Substitutions in a minibinder against a DUF2528 domain-containing protein

Target, a DUF2528 domain-containing protein: MKKLITYDTQGKELSIAELKQIIESNIQVIEDALTAGLTYYSQNARYTPGTLVIKSIELLHNQVYSMSYTYDWTIFNGCLDLNSEEDAKETVSFIVKPNGLEFDIIDFDSAGTENEL

Starting binder: NKILEEILEEIKEIVRIIQDIRFILFGIHGKLPKGSIIRKITKATIDELNDIRVELIKLFYKVLEELEKQQ

Computed backbone of the complex, before any changes:
């Protein structure tokens, strides 16, 4: 599944710090897709909003980057109690284009093993 | 170079297999009792496999760069 964070790069090279800032400022665009992997755990697993943290961004190839991130989630067990939060660690790739950052996120609904390559 | 192209395809297949294994382990992790040592080991294994998958993606791009230089 492809998701675009719209940003006019003006043909400039963006630093890792600039890329992180752009993604953080626009995280709502991709946040649901970045946490969709919880469906493999349980239909009762719920992402804890606001807990997604970008841990690193690395250049893989010309204009291609890898982003590692973490987030928290819980199992909602009806009205019995709330468990302590769990963490997840994931990695996705994105391509810097003149019109923004295009993320290639694995689509769990369409067989779950789409390649990032 | 045909060898490099074959290596690229082999790396892609390994990356896919590792992700499939991670998805199976994620399902197993969800069935294990919270706080159990087996659940903790399963989580650590999922994370280690992700690290290996990322290193293989880096290798893929290194091989791709080498192939591009031979054009």
């Amino acid at each position: 599944m492809k998701k675009l964070i719209t940003y006019d790069t003006q043909g400039k090279e963006l630093s890792i710090a600039e890329l992180k800032q752009i993604i953080e400022s626009n995280i709502q665009v991709i946040e649901d897709a970045l946490t969709a992997g919880l469906t493999y755990y349980s239909q009762n697993a719920r992402y804890t909003p606001g807990t997604l943290v970008i841990k690193s961004i690395e250049l893989l190839h010309n204009q291609v980057y890898s982003m590692s991130y973490t987030y928290d989630w819980t199992i909602f067990n009806g009205c019995l109690d709330l468990n302590s939060e769990e963490d997840a660690k994931e990695t996705v790739s994105f391509i810097v284009k003149p019109n923004g950052l295009e993320f290639d996120i694995i689509d769990f609904d369409s067989a779950g093993t789409e390649n990032e390559l | 170079n045909k060898i490099l192209e074959e290596i690229l395809e082999e790396i892609k297949e390994i990356v896919r297999i590792i992700q499939d294994i991670r998805f199976i382990l994620f399902g197993i992790h969800g069935k294990l009792p919270k706080g159990s040592i087996i659940r903790k080991i399963t989580k650590a294994t999922i994370d280690e496999l992700n690290d290996i998958r990322v290193e293989l993606i880096k290798l893929f791009y290194k091989v791709l760069e080498e192939l591009e230089k031979q054009q």

All structures and effects on binding are computed predictions, presumably reasonable but not measured.

1. Problem: The binder's Lys34 goes to Arg and Tyr61 to Val. Lys34, in the loop, forms a salt bridge with target Glu86, while Tyr61, on helix 2, rests against target Leu60, His61 and Val64. Would this variant lose grip on the target? Solution: Yes, its predicted grip loosens greatly, and the starting design remains the running best. No reliable bound arrangement emerges. Arginine keeps the charge, so the much smaller valine is the likelier cause.

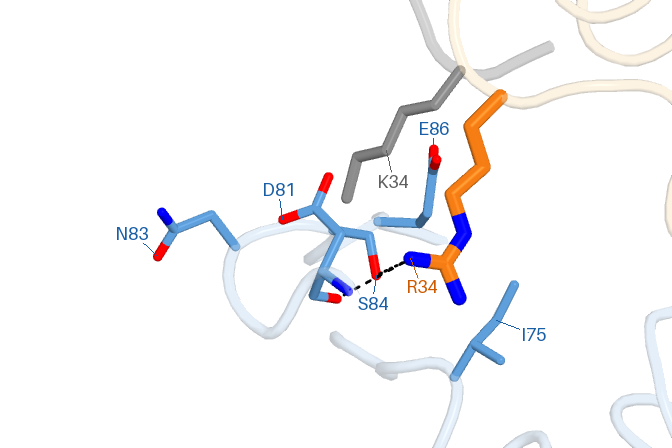
Lys34 to Arg near target Ser84 and Glu86, with the old side chain gray, the new one orange and target residues blue. Each close-up shows one of several predicted models, with close polar atoms joined by dashes; a bond that most other predictions lack is treated as absent in the text.

2. Problem: Say we change Gly30 to His and Lys34 to Gln. Gly30, on helix 1, only grazes target Tyr41, and Lys34 pairs with target Glu86. Gain, loss, or no real change in binding? Solution: No real change is predicted, and neither substitution is kept. His30 hydrogen-bonds to target Ser42 and touches Ile75, while Gln34 hydrogen-bonds to target Ser84. These gains may offset lost contacts with target Glu86, Glu116 and Leu117.

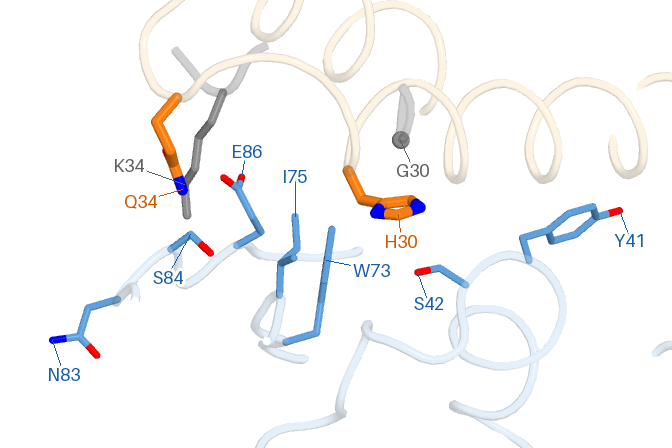
Gly30 to His and Lys34 to Gln, with target Tyr41, Ser42, Ile75, Ser84 and Glu86.

3. Problem: On helix 2, Arg53 goes to Glu and Lys58 to Gly. Arg53 bonds to the backbone of target Thr91 and pairs with target Glu116; Lys58 pairs with target Glu58. What would you expect this to do to binding strength? Solution: Probably weaken it severely, so the running best stands. The complex cannot be modelled with confidence. Charge reversal near Glu116 could cause repulsion, and glycine could destabilize the helix, but the effects cannot be separated.

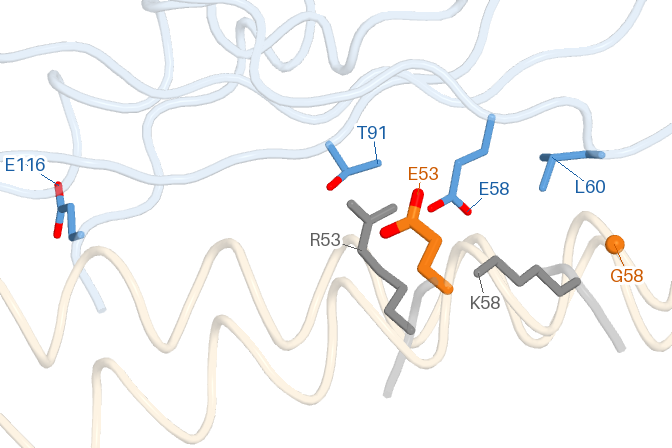
Arg53 to Glu and Lys58 to Gly, with target Glu58, Thr91 and Glu116.

4. Problem: Suppose Gln19, which lies against target Ile106 from helix 1, goes to Tyr. Would that be an upgrade for binding? Solution: No, a large predicted downgrade, and it is dropped. Tyr19 still meets Ile106, and binder Lys34 gains target Leu82, but Lys12 and Val15 leave target Leu117 and Arg53 loses its salt bridge. The bulky ring may shift the binder, though variant 2 tolerates those same losses, so the contacts do not fully explain the result.

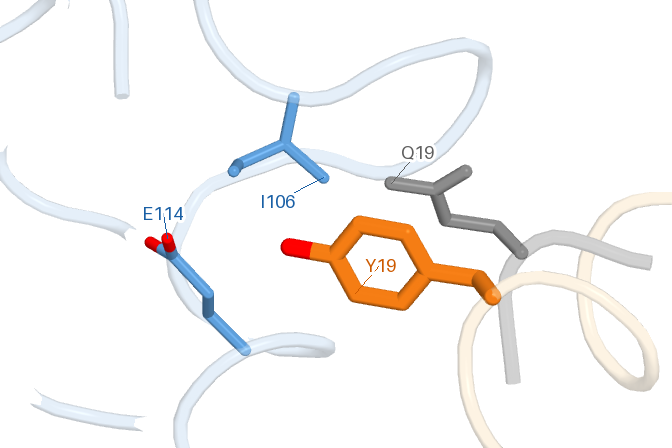
Gln19 to Tyr, with target Ile106 and Glu114.

5. Problem: Lys34 goes to Asn and Asp47 to Met. Lys34 pairs with target Glu86, and Asp47, on helix 2, just brushes target Lys89. Is this bad news for binding? Solution: Yes, predicted binding suffers, and the running best stays. Both new side chains make only marginal contact. Binder Lys43 picks up Glu86, but binder Asp51 loses its salt bridge to Lys89. Poorer charge pairing may account for the decline.

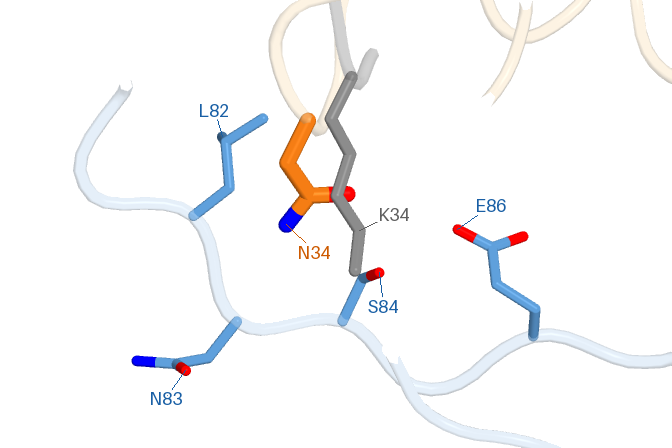
Lys34 to Asn, with target Ser84 and Glu86.

6. Problem: Val15 goes to Phe on helix 1, and Phe60 to Leu on helix 2. Both original residues touch target Leu117. Is the target held more firmly than by the running best? Solution: No, far less firmly in the prediction, so both are discarded. No dependable placement is found. The added ring may crowd Leu117, or the smaller residue at 60 may leave a gap.

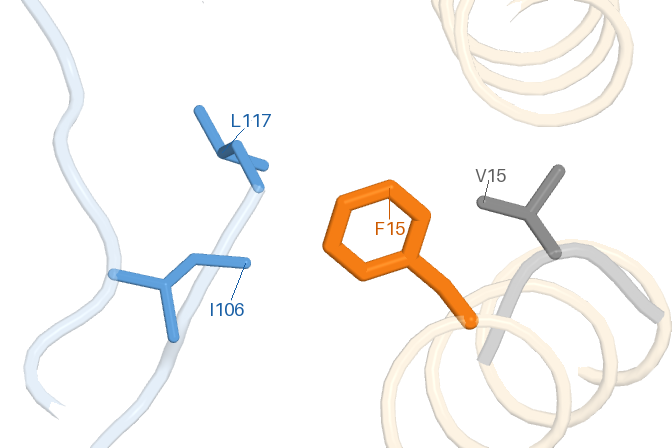
Val15 to Phe, with target Ile106 and Leu117.

7. Problem: Arg53 goes to Lys and Leu64 to Glu, both on helix 2. Arg53 engages target Thr91 and Glu116, and Leu64 leans on target His61. Would this variant lose grip? Solution: Yes, its modelled grip loosens sharply, and it is set aside. The bound structure is too uncertain to read. Lysine keeps the charge but lacks arginine's hydrogen-bonding geometry, and glutamate puts a charge at a nonpolar contact; either could be responsible.

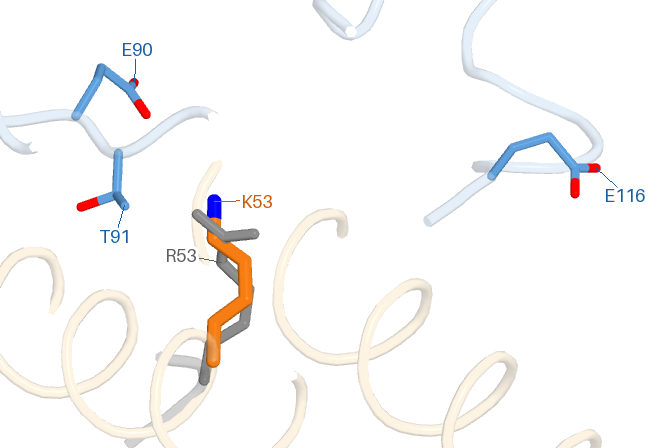
Arg53 to Lys, with target Glu90, Thr91 and Glu116.

8. Problem: Say we change only Tyr61 to Met, replacing the ring that covers target Leu60, His61 and Val64. Gain, loss, or no real change? Solution: A large predicted loss, so Tyr61 stays. As with valine in variant 1, no convincing complex forms. Hydrophobicity alone seems insufficient here, and the patch probably needs tyrosine's broad, rigid ring.

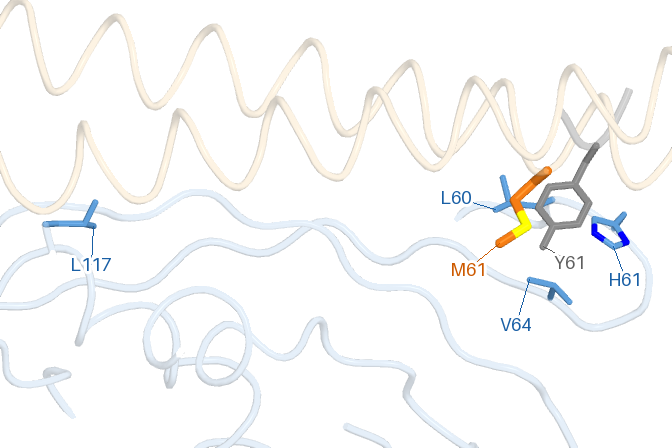
Tyr61 to Met, with target Leu60, His61 and Val64.

9. Problem: Lys43, on helix 2, lies against target Asp87 and forms a salt bridge with it. What would you expect Lys43 to Asn to do to binding, if anything? Solution: Probably weaken it, and the lysine is retained. Asn43 makes no lasting contact, binder Asp51 loses target Lys89, and Lys12 and Val15 lose target Leu117. A short, neutral amide presumably cannot replace a long, positive side chain beside Asp87.

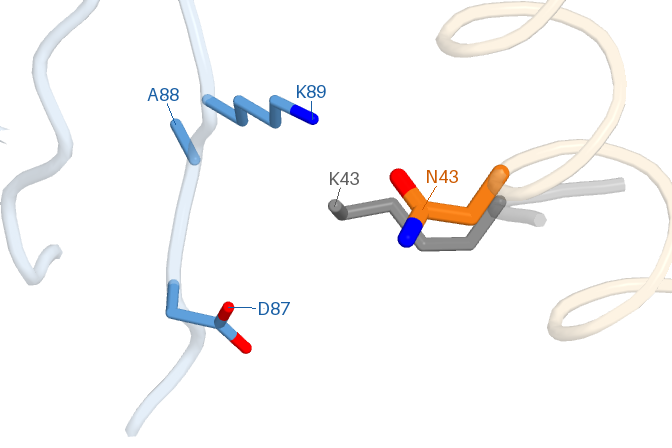
Lys43 to Asn, with target Asp87, Ala88 and Lys89.

10. Problem: Suppose Phe23 goes to Asn and Asn50 to Leu. Phe23, on helix 1, contacts target Tyr40 and Phe108; Asn50, on helix 2, hydrogen-bonds to target Thr91. Would that be an upgrade? Solution: Yes, a large predicted upgrade, and this becomes the running best. Asn23 keeps Tyr40, binder Gly27 gains a backbone-to-backbone hydrogen bond with Tyr40, and Leu50 lies across target Lys89, Glu90 and Thr91. Binder Lys12 and Val15 lose target Leu117, and Arg53 loses its bond to Thr91. The smaller residue at 23 may let helix 1 settle closer while leucine covers the target strand, but neither can be credited alone.

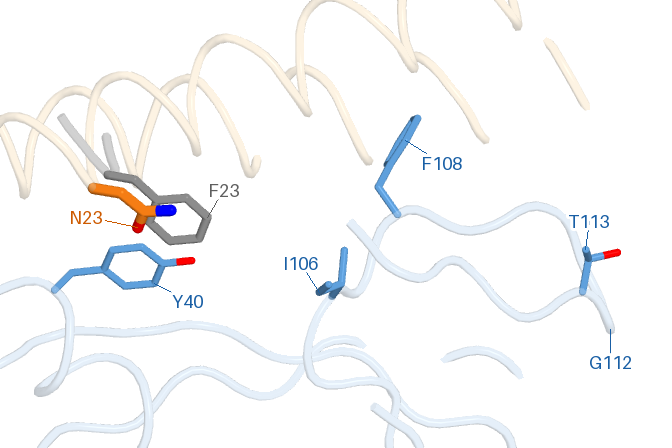
Phe23 to Asn, with target Tyr40, Ile106 and Phe108.

11. Problem: Lys34 goes to Met and Phe60 to Ile. In the running best, Lys34 bonds to the backbone of target Asn83 and touches Ser84, while Phe60 meets target Phe108. Is this bad news for binding? Solution: Yes, binding is predicted to suffer, and neither is kept. Met34 retains Ser84 but loses the hydrogen bond, Ile60 finds no stable partner, and binder Leu64 parts from target His61. Losing either the hydrogen-bond donor or the aromatic ring could explain this.

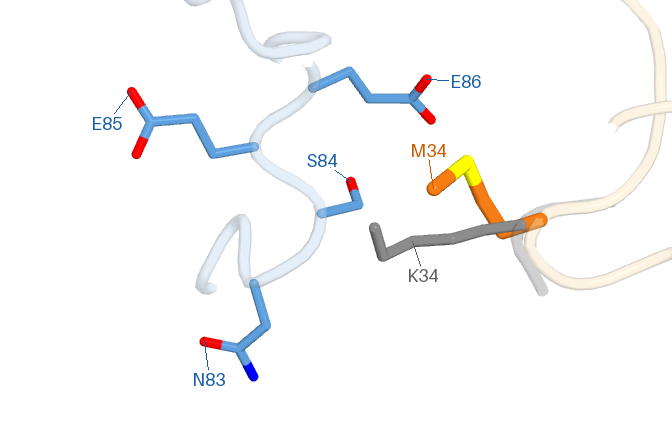
Lys34 to Met, with target Asn83, Ser84 and Glu86.

12. Problem: Lys58 goes to Ile and Glu65 to Thr. Lys58 pairs with target Glu58, and Glu65, late in helix 2, skims target Leu60 and His61. Is the target now bound more firmly? Solution: No, about as firmly by prediction, and the running best is unchanged. Ile58 gives up the salt bridge and hardly reaches Leu60, while Thr65 hydrogen-bonds to His61. Perhaps the bridge matters little, or the new bond compensates.

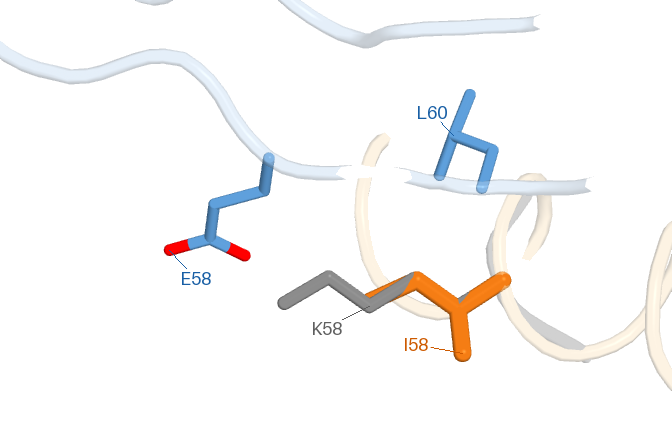
Lys58 to Ile, with target Glu58 and Leu60.

13. Problem: Binder Phe60 sits against target Phe108. If the Phe60 to Trp variant were made, would it lose grip? Solution: No, its predicted grip stays about the same, and it is not adopted. Trp60 keeps Phe108, and binder Asp47 gains contact with target Lys89. Another aromatic ring appears to serve equally well, consistent with the poorer variants carrying leucine or isoleucine here.

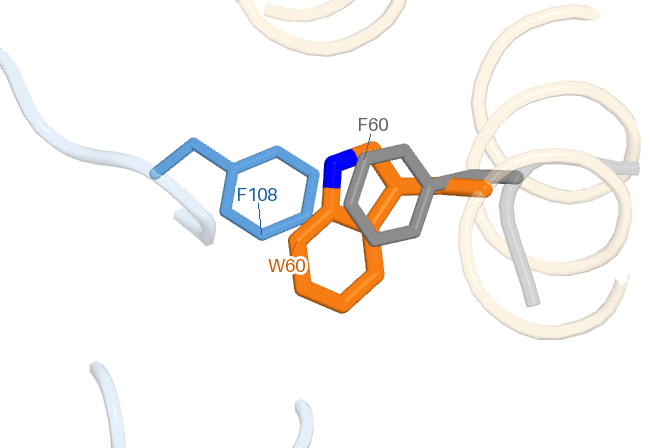
Phe60 to Trp, with target Phe108.

14. Problem: Say we change His29 to Phe and Val54 to Asn. His29, on helix 1, nestles against target Tyr41 and Trp73; Val54, on helix 2, touches target Thr91. Gain, loss, or no real change? Solution: A predicted gain, and both substitutions join the running best. Phe29 keeps both aromatic partners and reaches target Glu86, while Asn54 adds a hydrogen bond to Thr91, which binder Leu50 no longer touches. Binder Lys43 trades packing against target Asp87 for a bond to its backbone. The more hydrophobic ring, the polar partner for threonine, or both may help.

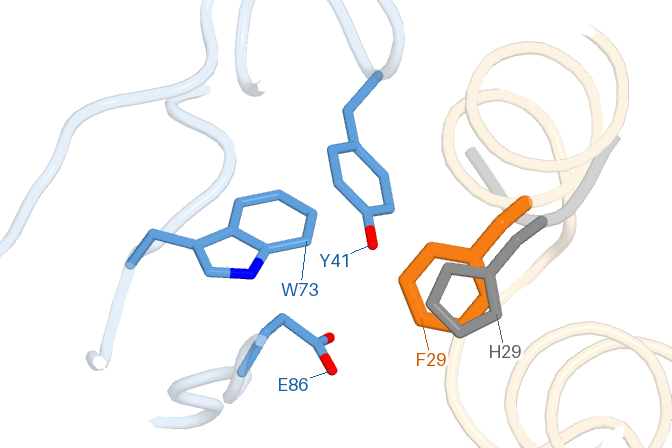
His29 to Phe, with target Tyr41, Trp73 and Glu86.

15. Problem: Binder Leu50 now rests on target Lys89 and Glu90. What would you expect from Leu50 to Glu? Solution: Probably much weaker binding, so leucine stays. Glu50 touches Glu90 and hydrogen-bonds to target Thr91, but binder Arg22 loses its salt bridge to Glu90. Binder Gln19 also leaves target Ile106, and binder Asp47 comes close to the like-charged target Asp87. Extra negative charge beside this acidic strand likely costs more than the hydrogen bonds return.

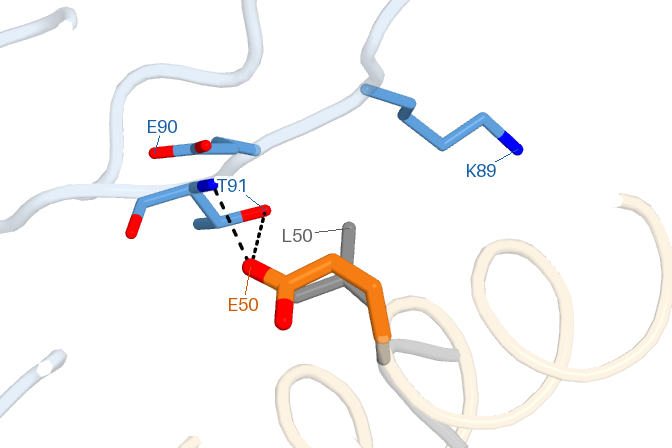
Leu50 to Glu, with target Lys89, Glu90 and Thr91.

16. Problem: Suppose Phe26, which presses on target Tyr40 and Tyr41 from helix 1, goes to Lys. Would that be an upgrade? Solution: Yes, a predicted upgrade, and it becomes the running best. Lys26 keeps both tyrosines and adds a salt bridge to target Glu90, although binder Gln19 loses target Ile106. Lysine's hydrocarbon stem apparently stands in for the ring while its charged tip reaches the acid.

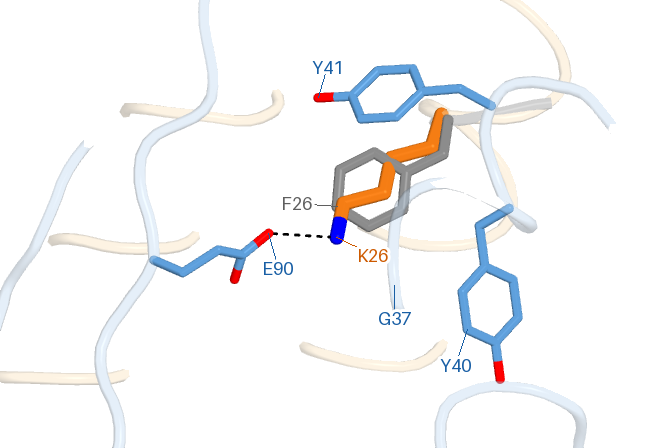
Phe26 to Lys, with target Tyr40, Tyr41 and Glu90.

The best design overall is variant 16, which carries Phe23 to Asn, Phe26 to Lys, His29 to Phe, Asn50 to Leu and Val54 to Asn. It is predicted to bind far better than the starting design, with a confidently modelled interface.

Final binder: NKILEEILEEIKEIVRIIQDIRNILKGIFGKLPKGSIIRKITKATIDELLDIRNELIKLFYKVLEELEKQQ

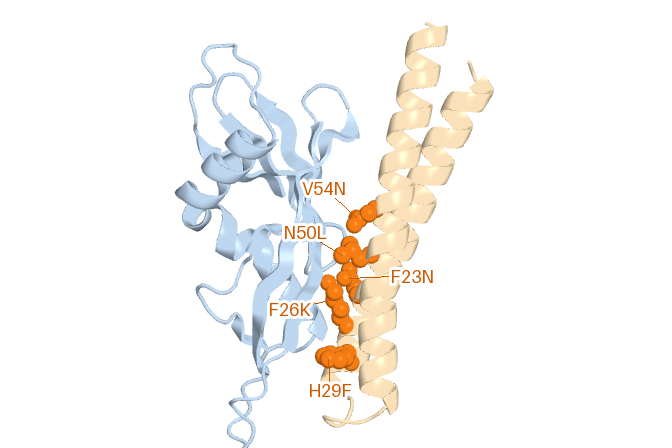
The final complex, with the target pale blue, the binder pale orange and side chains that differ from the start as orange spheres.

On helix 1, the predictions favor covering target Tyr40, Tyr41 and Trp73 with Asn23, Lys26 and an aromatic Phe29, while Gly27 bonds to the target backbone. They also favor long, positive side chains facing the target's acidic strand: Arg22 and Lys26 at Glu90, Arg39 at Glu86, and Lys43 at Asp87. Further along helix 2, they favor nonpolar Leu50 over target Lys89 and Glu90, polar Asn54 beside target Thr91, and the ring of Tyr61 on target Leu60 and His61, with Leu64 alongside. The gains at positions 23 and 50, and at 29 and 54, are seen only as pairs.

The predictions disfavor an acid at binder position 50, tyrosine at 19, a short neutral residue at 43 and loss of the ring at 61. With less certainty, because those substitutions come paired, they also discourage replacing Arg53 or Leu64 and removing the aromatic ring at 60.